# Redesigning a minibinder for a DUF4890 protein

The target is a DUF4890 domain-containing protein from Flavobacteriaceae.

Target sequence: MINLAKLGTTLIVLFMGQWAAAQQMDPKKMADNQTQMMTEALILSEEQEEQVAELNLKYSERQAILLNQKGSMFSKMGDMKKIAKEKNAELELVLTAEQMKKYKEEVQPKMRNQMRKRM

Starting binder sequence: MSEFEERKRRVLDEVRRILAEAPDDEDDNPVSKRIAAVIEANPDLQEDIFDEVFDEIERFLDRR

Here is the predicted structure of the unmutated complex.
């Protein structure tokens, strides 16, 4: 019992360090980075960049709320996929078809890999 | 093979079984929660199997 309480707190921080670090990120900072990546990769117009920035912040805040809930990251992956699908649906209203294709094929994998490394 | 490695193999096999047996029309949340429960029952294995479990779940979610 003593070892379990001490082990639980310490191991969560140490063994899930990348995952815990991702949960401590500022969603505003993450959204700004995503907007910069998308603007550069997709060559967004000024109007598109503004709309994308609003969507990235909206969904980064929802992701942060989900990650702060109780449960392991594995239990949250279904809801994370749902959030990503909703975000893609809104992005389709802002991006051209060509931009959206490039976002899904080139930008999203980079963002997923960056998030996983911080986790 | 050590007991630790054999337990690791059994846990990974259980994760793969849960994913293979999940009905096509089942919501993703119950599936991911069943896997999370298996991992939480084996906390000493988490660090060693995290990446493989993550990849298995991600592949499963991507093909639905």
């Amino acid at each position: 019992m003593i070892n379990l309480a001490k082990l639980g707190t310490t191991l969560i921080v140490l063994f899930m360090g990348q995952w815990a670090a991702a949960q401590q990120m500022d969603p505003k900072k993450m959204a700004d980075n995503q907007t910069q990546m998308m603007t550069e990769a997709l060559i967004l117009s000024e109007e598109q960049e503004e709309q994308v920035a609003e969507l990235n912040l909206k969904y980064s805040e929802r992701q942060a709320i989900l990650l702060n809930q109780k449960g392991s990251m594995f239990s949250k992956m279904g809801d994370m996929k749902k959030i990503a699908k909703e975000k893609n649906a809104e992005l389709e209203l802002v991006l051209t078809a060509e931009q959206m294709k490039k976002y899904k094929e080139e930008v999203q994998p980079k963002m997923r890999n960056q998030m996983r490394k911080r986790m | 093979m050590s007991e630790f490695e054999e337990r690791k193999r059994r846990v990974l096999d259980e994760v793969r079984r849960i994913l293979a047996e999940a009905p096509d029309d089942e919501d993703d949340n119950p599936v991911s929660k069943r896997i999370a429960a298996v991992i939480e029952a084996n906390p000493d294995l988490q660090e060693d199997i995290f990446d493989e479990v993550f990849d298995e779940i991600e592949r499963f979610l991507d093909r639905r």

All structures and binding effects here are model predictions, so experiments might tell a different story.

## Step 1: N29E

Replacing N29, near the start of the binder's second helix, with glutamate lowers predicted affinity. The asparagine hydrogen-bonds to both the backbone and the side chain of target D79. Glutamate cannot donate such bonds and brings a negative charge toward another, which may explain why the variant has no reliable bound structure. The starting sequence remains the working design.

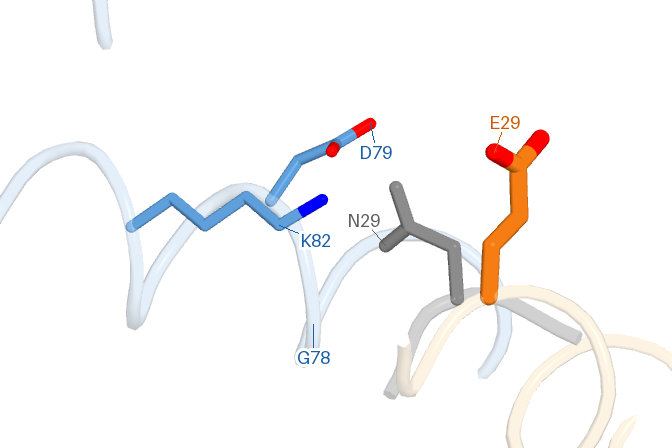
N29E overlaid on the earlier pose, with the old side chain in gray, the new one in orange, and target G78, D79 and K82 in blue. In every panel, a dashed line is a polar contact in that particular model; the text goes by what most predictions agree on, which may be fewer bonds.

## Step 2: E47L, D55G and E58K

Together, E47L, D55G and E58K in the binder's third helix are predicted to be damaging and are dropped. E47 has no steady partner, but D55 and E58 form salt bridges with target R116 and R112, respectively. Removing one charge and reversing the other plausibly accounts for the now uncertain docking, and glycine may also loosen the helix. The individual effects cannot be separated.

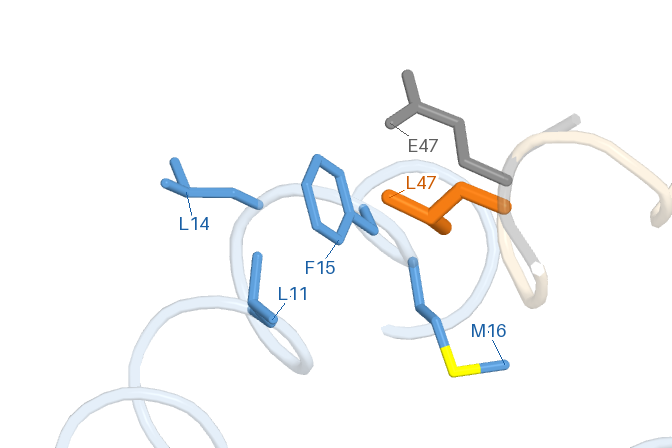
E47L on the earlier pose, with target L11, L14, F15 and M16.

## Step 3: D27E, E47R and E58R

The combination of D27E, E47R and E58R is inferior by the score, so the working design stands. Binder D27, in the loop before helix 2, pairs with target K82, while binder E58 pairs with target R112. The variant finds no convincing placement. Two new arginines seem ill suited to a positively charged site, although the longer acid at 27 could also contribute.

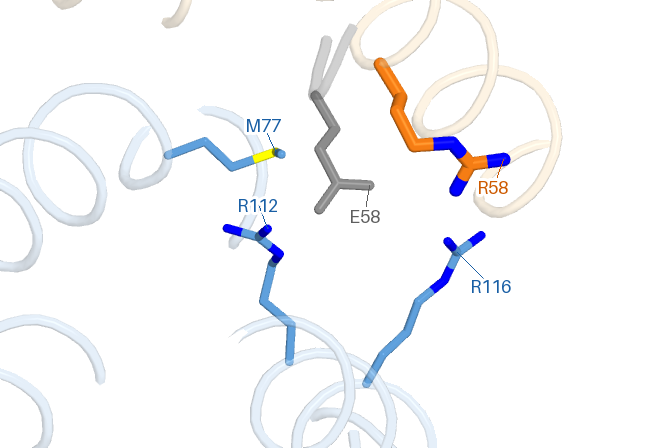
E58R superimposed on the earlier pose, with target M77, R112 and R116.

## Step 4: E40R

With E40R in helix 2, the design is expected to be a weaker binder and is set aside. E40 only grazes target S72, yet reversing its charge leaves the binding mode uncertain. So slight a contact does not explain the loss.

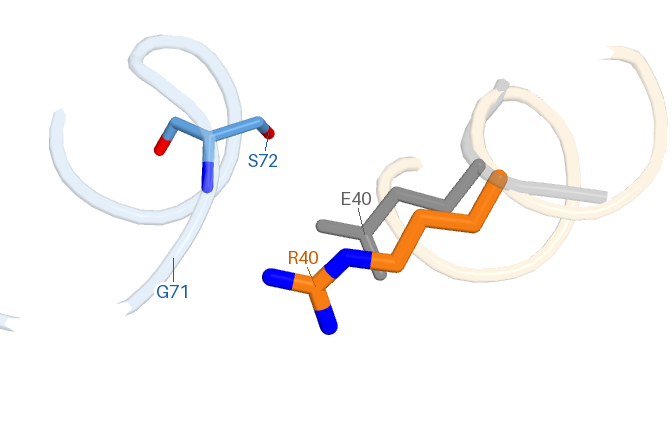
E40R on the earlier pose, beside target G71 and S72.

## Step 5: E40L

E40L also gives lower predicted affinity. Leucine, like arginine, trades a glancing contact with target S72 for an ill-defined complex, so added positive charge cannot be the whole story. The glutamate may help through general attraction to this basic site, and it stays.

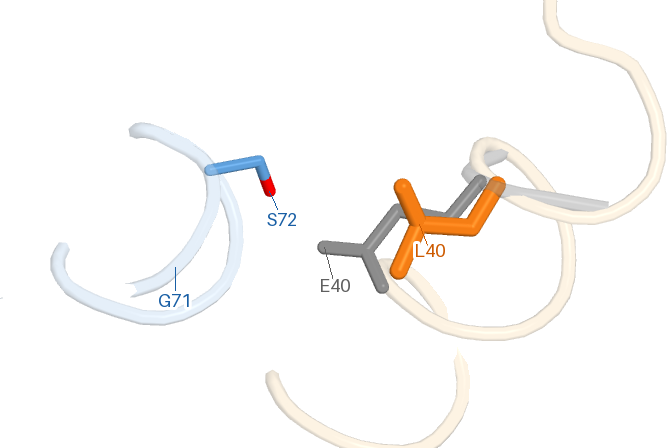
Target G71 and S72 with E40L, overlaid on the earlier pose.

## Step 6: D51F

The helix 3 replacement D51F is predicted to be damaging and is not kept. D51 holds target R116 through a salt bridge and a backbone hydrogen bond. Phenylalanine cannot supply the charge, a likely reason that the variant no longer docks reliably.

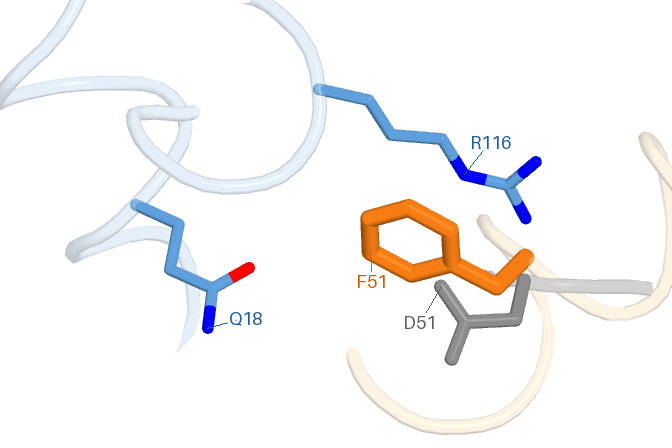
D51F placed on the earlier pose, with target Q18 and R116.

## Step 7: E47P

Predicted affinity falls with E47P, and the working design is unchanged. E47 has no lasting target contact to lose, so the contacts do not explain why the pose becomes doubtful. Proline can strain a helix, but that is only a possibility here.

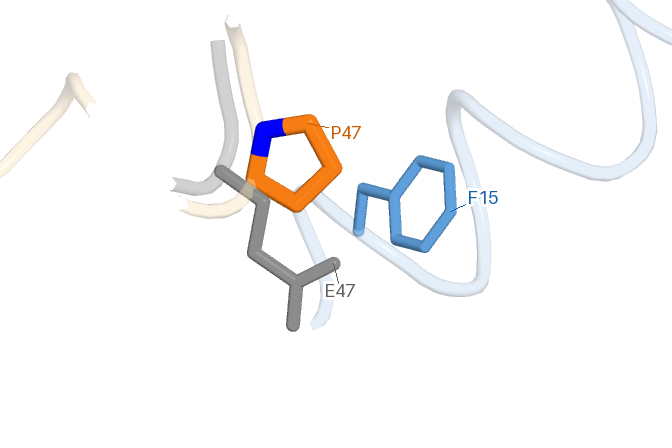
E47P on the earlier pose, with target F15.

## Step 8: R64L

R64L, at the binder's C-terminus, is inferior by the score and is discarded. The arginine only brushes target K81. Removing a positive charge near a lysine might look harmless, but the leucine variant has no dependable pose, for reasons the contacts leave open.

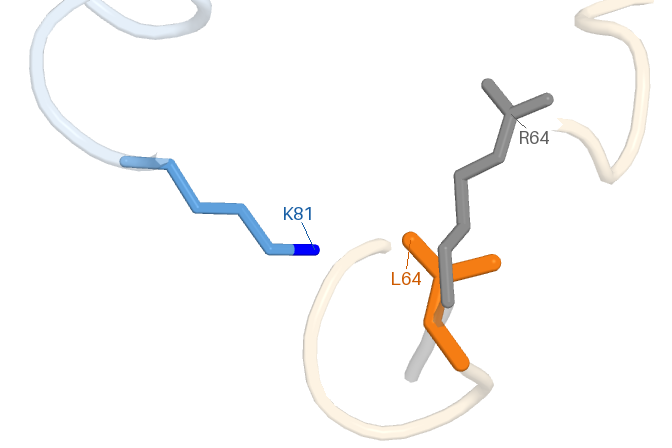
R64L overlaid on the earlier pose, beside target K81.

## Step 9: V53F

V53F in helix 3 is expected to make a weaker binder. V53 packs against target F74, as do binder A36, I39, F50, F54 and I57. With phenylalanine the complex is poorly defined, perhaps because this crowded cluster has no room for another ring. Valine stays.

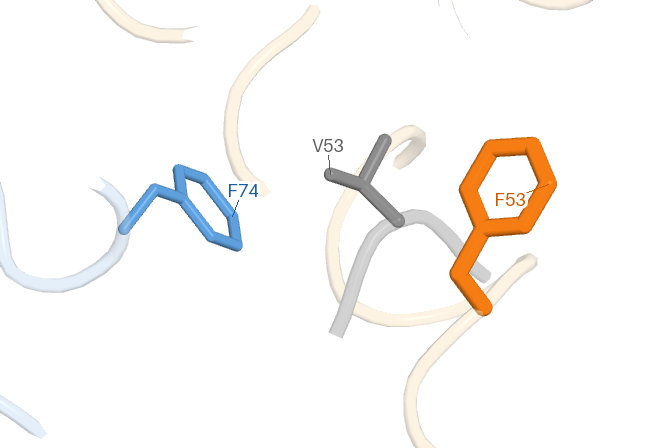
V53F and target F74, shown in the earlier pose.

## Step 10: V53Y

Tyrosine at the same position, V53Y, likewise lowers predicted affinity and is dropped. Valine's contact with target F74 again gives way to uncertain docking. Two aromatic replacements with the same result suggest that bulk is the problem, with or without a hydroxyl.

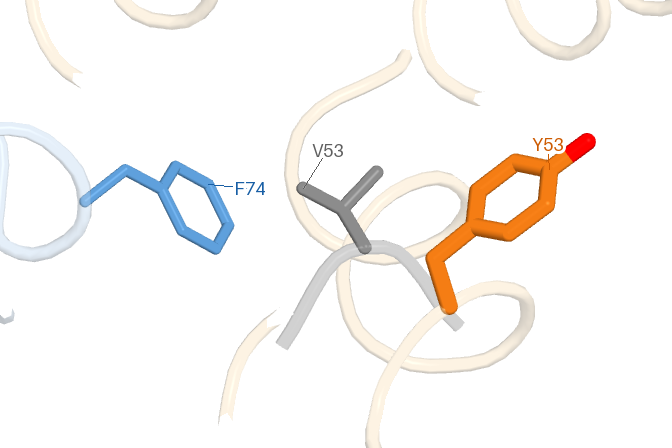
V53Y superimposed on the earlier pose, next to target F74.

## Step 11: E47F

E47F is predicted to be damaging, leaving the starting sequence as the working design. A glutamate with no steady target contact becomes a large hydrophobic residue, and no clear binding mode emerges. Since proline also hurts in this background, losing the negative charge may be the common factor.

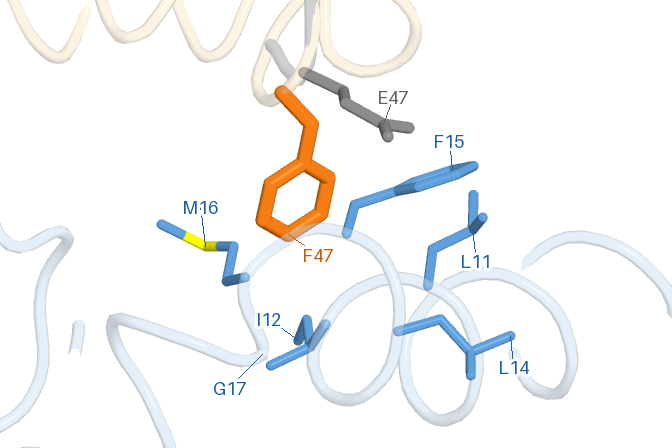
E47F on the earlier pose, with target residues including L11, L14, F15 and M16.

## Step 12: N29S

N29S raises predicted affinity and becomes part of the working design. Serine keeps a hydrogen bond to the side chain of target D79, though asparagine's bond to the backbone goes. Nearby, binder S32 gains a hydrogen bond to the backbone of target G78, and binder K33 gains a salt bridge with target D79.

There is a cost: binder D27 loses its bridge to target K82 and sits near the like charge of target D79. Still, a smaller residue that can donate a hydrogen bond, as glutamate could not, seems to let helix 2 settle more favorably.

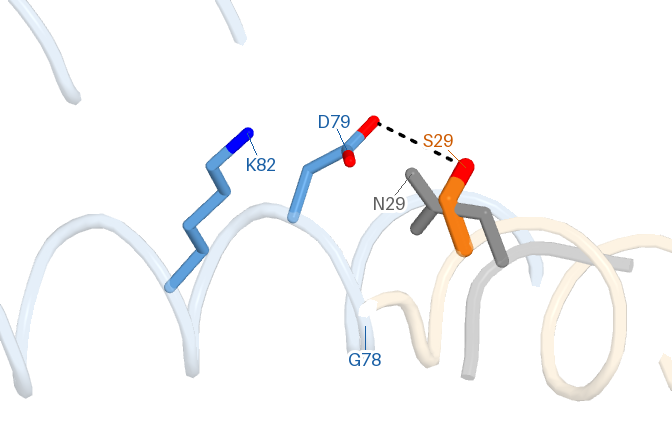
N29S with target G78, D79 and K82.

## Step 13: F54Y

Adding F54Y in helix 3 is predicted to be advantageous, and it is carried forward. In the design it is made from, F54 lies against target M73, F74, M77 and R116. Tyrosine keeps these contacts except the one with F74. Its hydroxyl may suit a spot between hydrophobic residues and an arginine, but no new hydrogen bond appears to explain the gain.

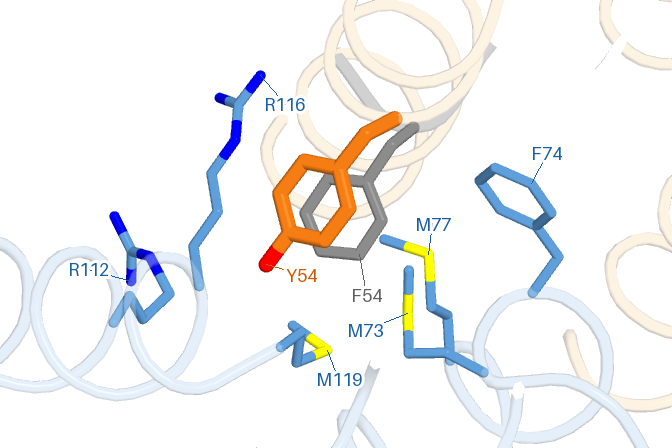
F54Y among target M73, F74, M77, R112, R116 and M119.

## Step 14: S29F, F50A and L61T

Predicted affinity is far lower with S29F, F50A and L61T, and none is kept. In the working design, S29 hydrogen-bonds to target D79, F50 covers target M73 and F74, and L61 rests on target M77 and K81, with a backbone hydrogen bond to the latter. The variant cannot be placed with confidence. It removes a hydrogen-bonding group and shrinks two hydrophobic side chains, and any of these losses could matter.

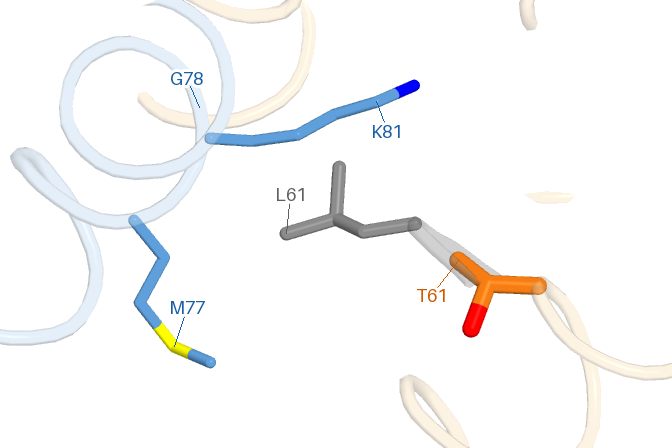
L61T on the earlier pose, with target M77, G78 and K81.

## Step 15: F50M, E58F and L61D

A design carrying F50M, E58F and L61D, all in helix 3, is expected to be a much weaker binder and is rejected. It gives up the ring against target M73 and F74 and the acid paired with target R112, and puts a charge where leucine met target M77. No trustworthy pose remains. This step and the previous one both alter binder F50 and L61, which hints at their importance without isolating either.

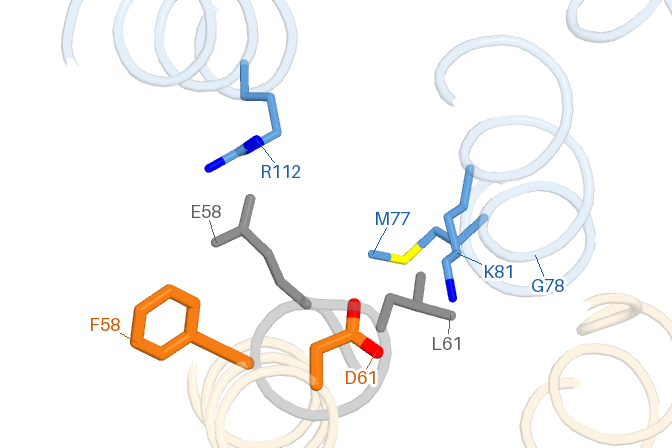
L61D and E58F overlaid on the earlier pose, with target M77, G78, K81 and R112.

## Step 16: P30A, S32T and E58Q

P30A, S32T and E58Q together are far superior by the score, and all three enter the working design. In helix 2, position 30 has no steady target contact before or after. S32, by now hydrogen-bonded to the backbones of target S75 and G78, becomes a threonine that keeps only the G78 bond. In helix 3, Q58 packs against target R112 in place of the salt bridge. Binder D27 also regains its bridge to target K82.

Alanine and threonine may adjust the start of helix 2 and help the neighboring loop reach its partner, but no single replacement can take the credit. The result does suggest that position 58 can do without a charge.

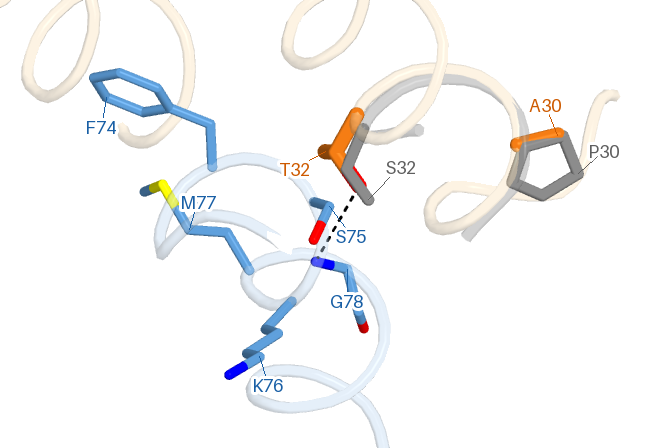
S32T and P30A beside target F74, S75, K76, M77 and G78.

## Step 17: E47P

Tried on the current working design, E47P is predicted to be tolerated, with no real gain, and is not adopted. Neither glutamate nor proline makes a lasting target contact. The same replacement hurt in step 7, so the starting interface may simply have been more easily upset.

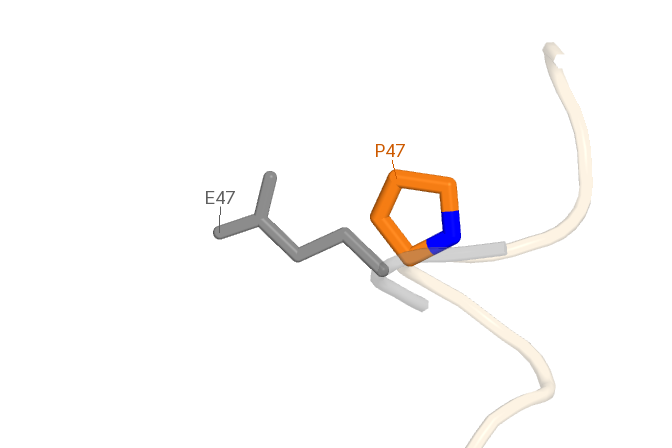
E47P, with no target residue close enough to draw.

## Step 18: K8Q

K8Q in the binder's first helix leaves predicted affinity about the same. Neither lysine nor glutamine engages the target steadily, consistent with a polar swap away from the interface. The working design keeps K8.

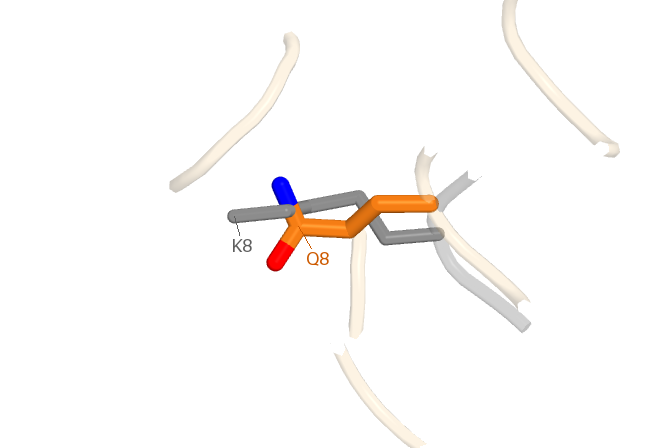
K8Q, with no target residue within drawing range.

## Step 19: Q46N

Q46N in helix 3 is roughly level by the score and is not carried forward. Glutamine has no steady target partner, and asparagine only skims target F74. A small polar amide probably gains little from such a light touch on a hydrophobic ring.

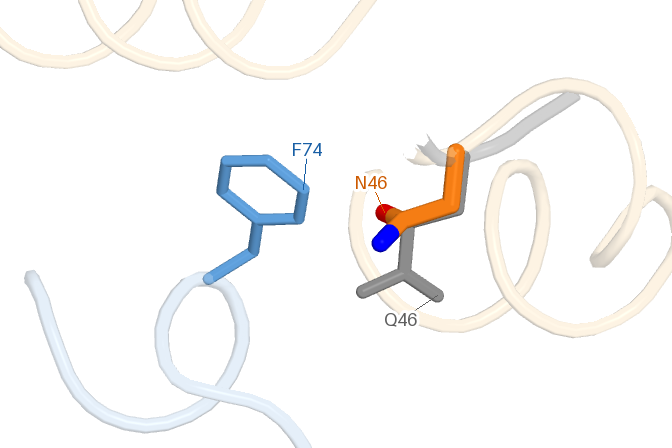
Q46N with target F74.

## The resulting design: N29S, P30A, S32T, F54Y and E58Q

The best design overall is the one reached in step 16. Its predicted affinity is far higher than that of the start, and its interface is modelled with confidence.

Final binder sequence: MSEFEERKRRVLDEVRRILAEAPDDEDDSAVTKRIAAVIEANPDLQEDIFDEVYDEIQRFLDRR

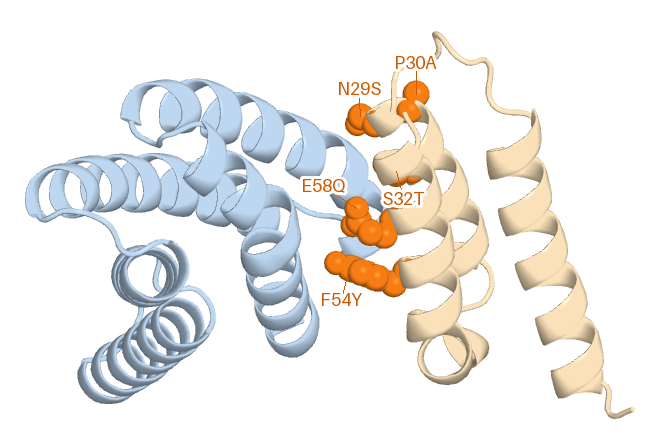
The whole final complex, with the target in pale blue, the binder in pale orange, and side chains that differ from the start as orange spheres.

## What this target wants from a binder

The predictions favor a close hydrophobic fit around target M73, F74 and M77, supplied by binder A36, I39, F50, V53, Y54, I57 and L61. Position 53 does better with compact valine than with either aromatic tried, while position 54 prefers tyrosine to phenylalanine. Large hydrophobic residues at 50 and 61 look worth keeping, though that evidence comes from combined replacements.

Around this patch, the favored design meets positive charges with acids: binder D27 pairs with target K82, binder D28 with target K81, and binder D51 and D55 with target R116. Neutral glutamine at binder position 58 is enough for target R112. Target G78 and D79 call for different partners, namely small hydroxyl-bearing residues at binder positions 29 and 32 and a lysine at 33.

On the binder, the predictions argue against an acid at 29, a ring at 51 or 53, and replacing E40 with arginine or leucine. A positive charge at 58 is also suspect, although it appears only in combinations. Even positions with little target contact, such as 47 and 64, deserve care, and the two results for E47P show that a replacement's predicted effect can depend on the design around it.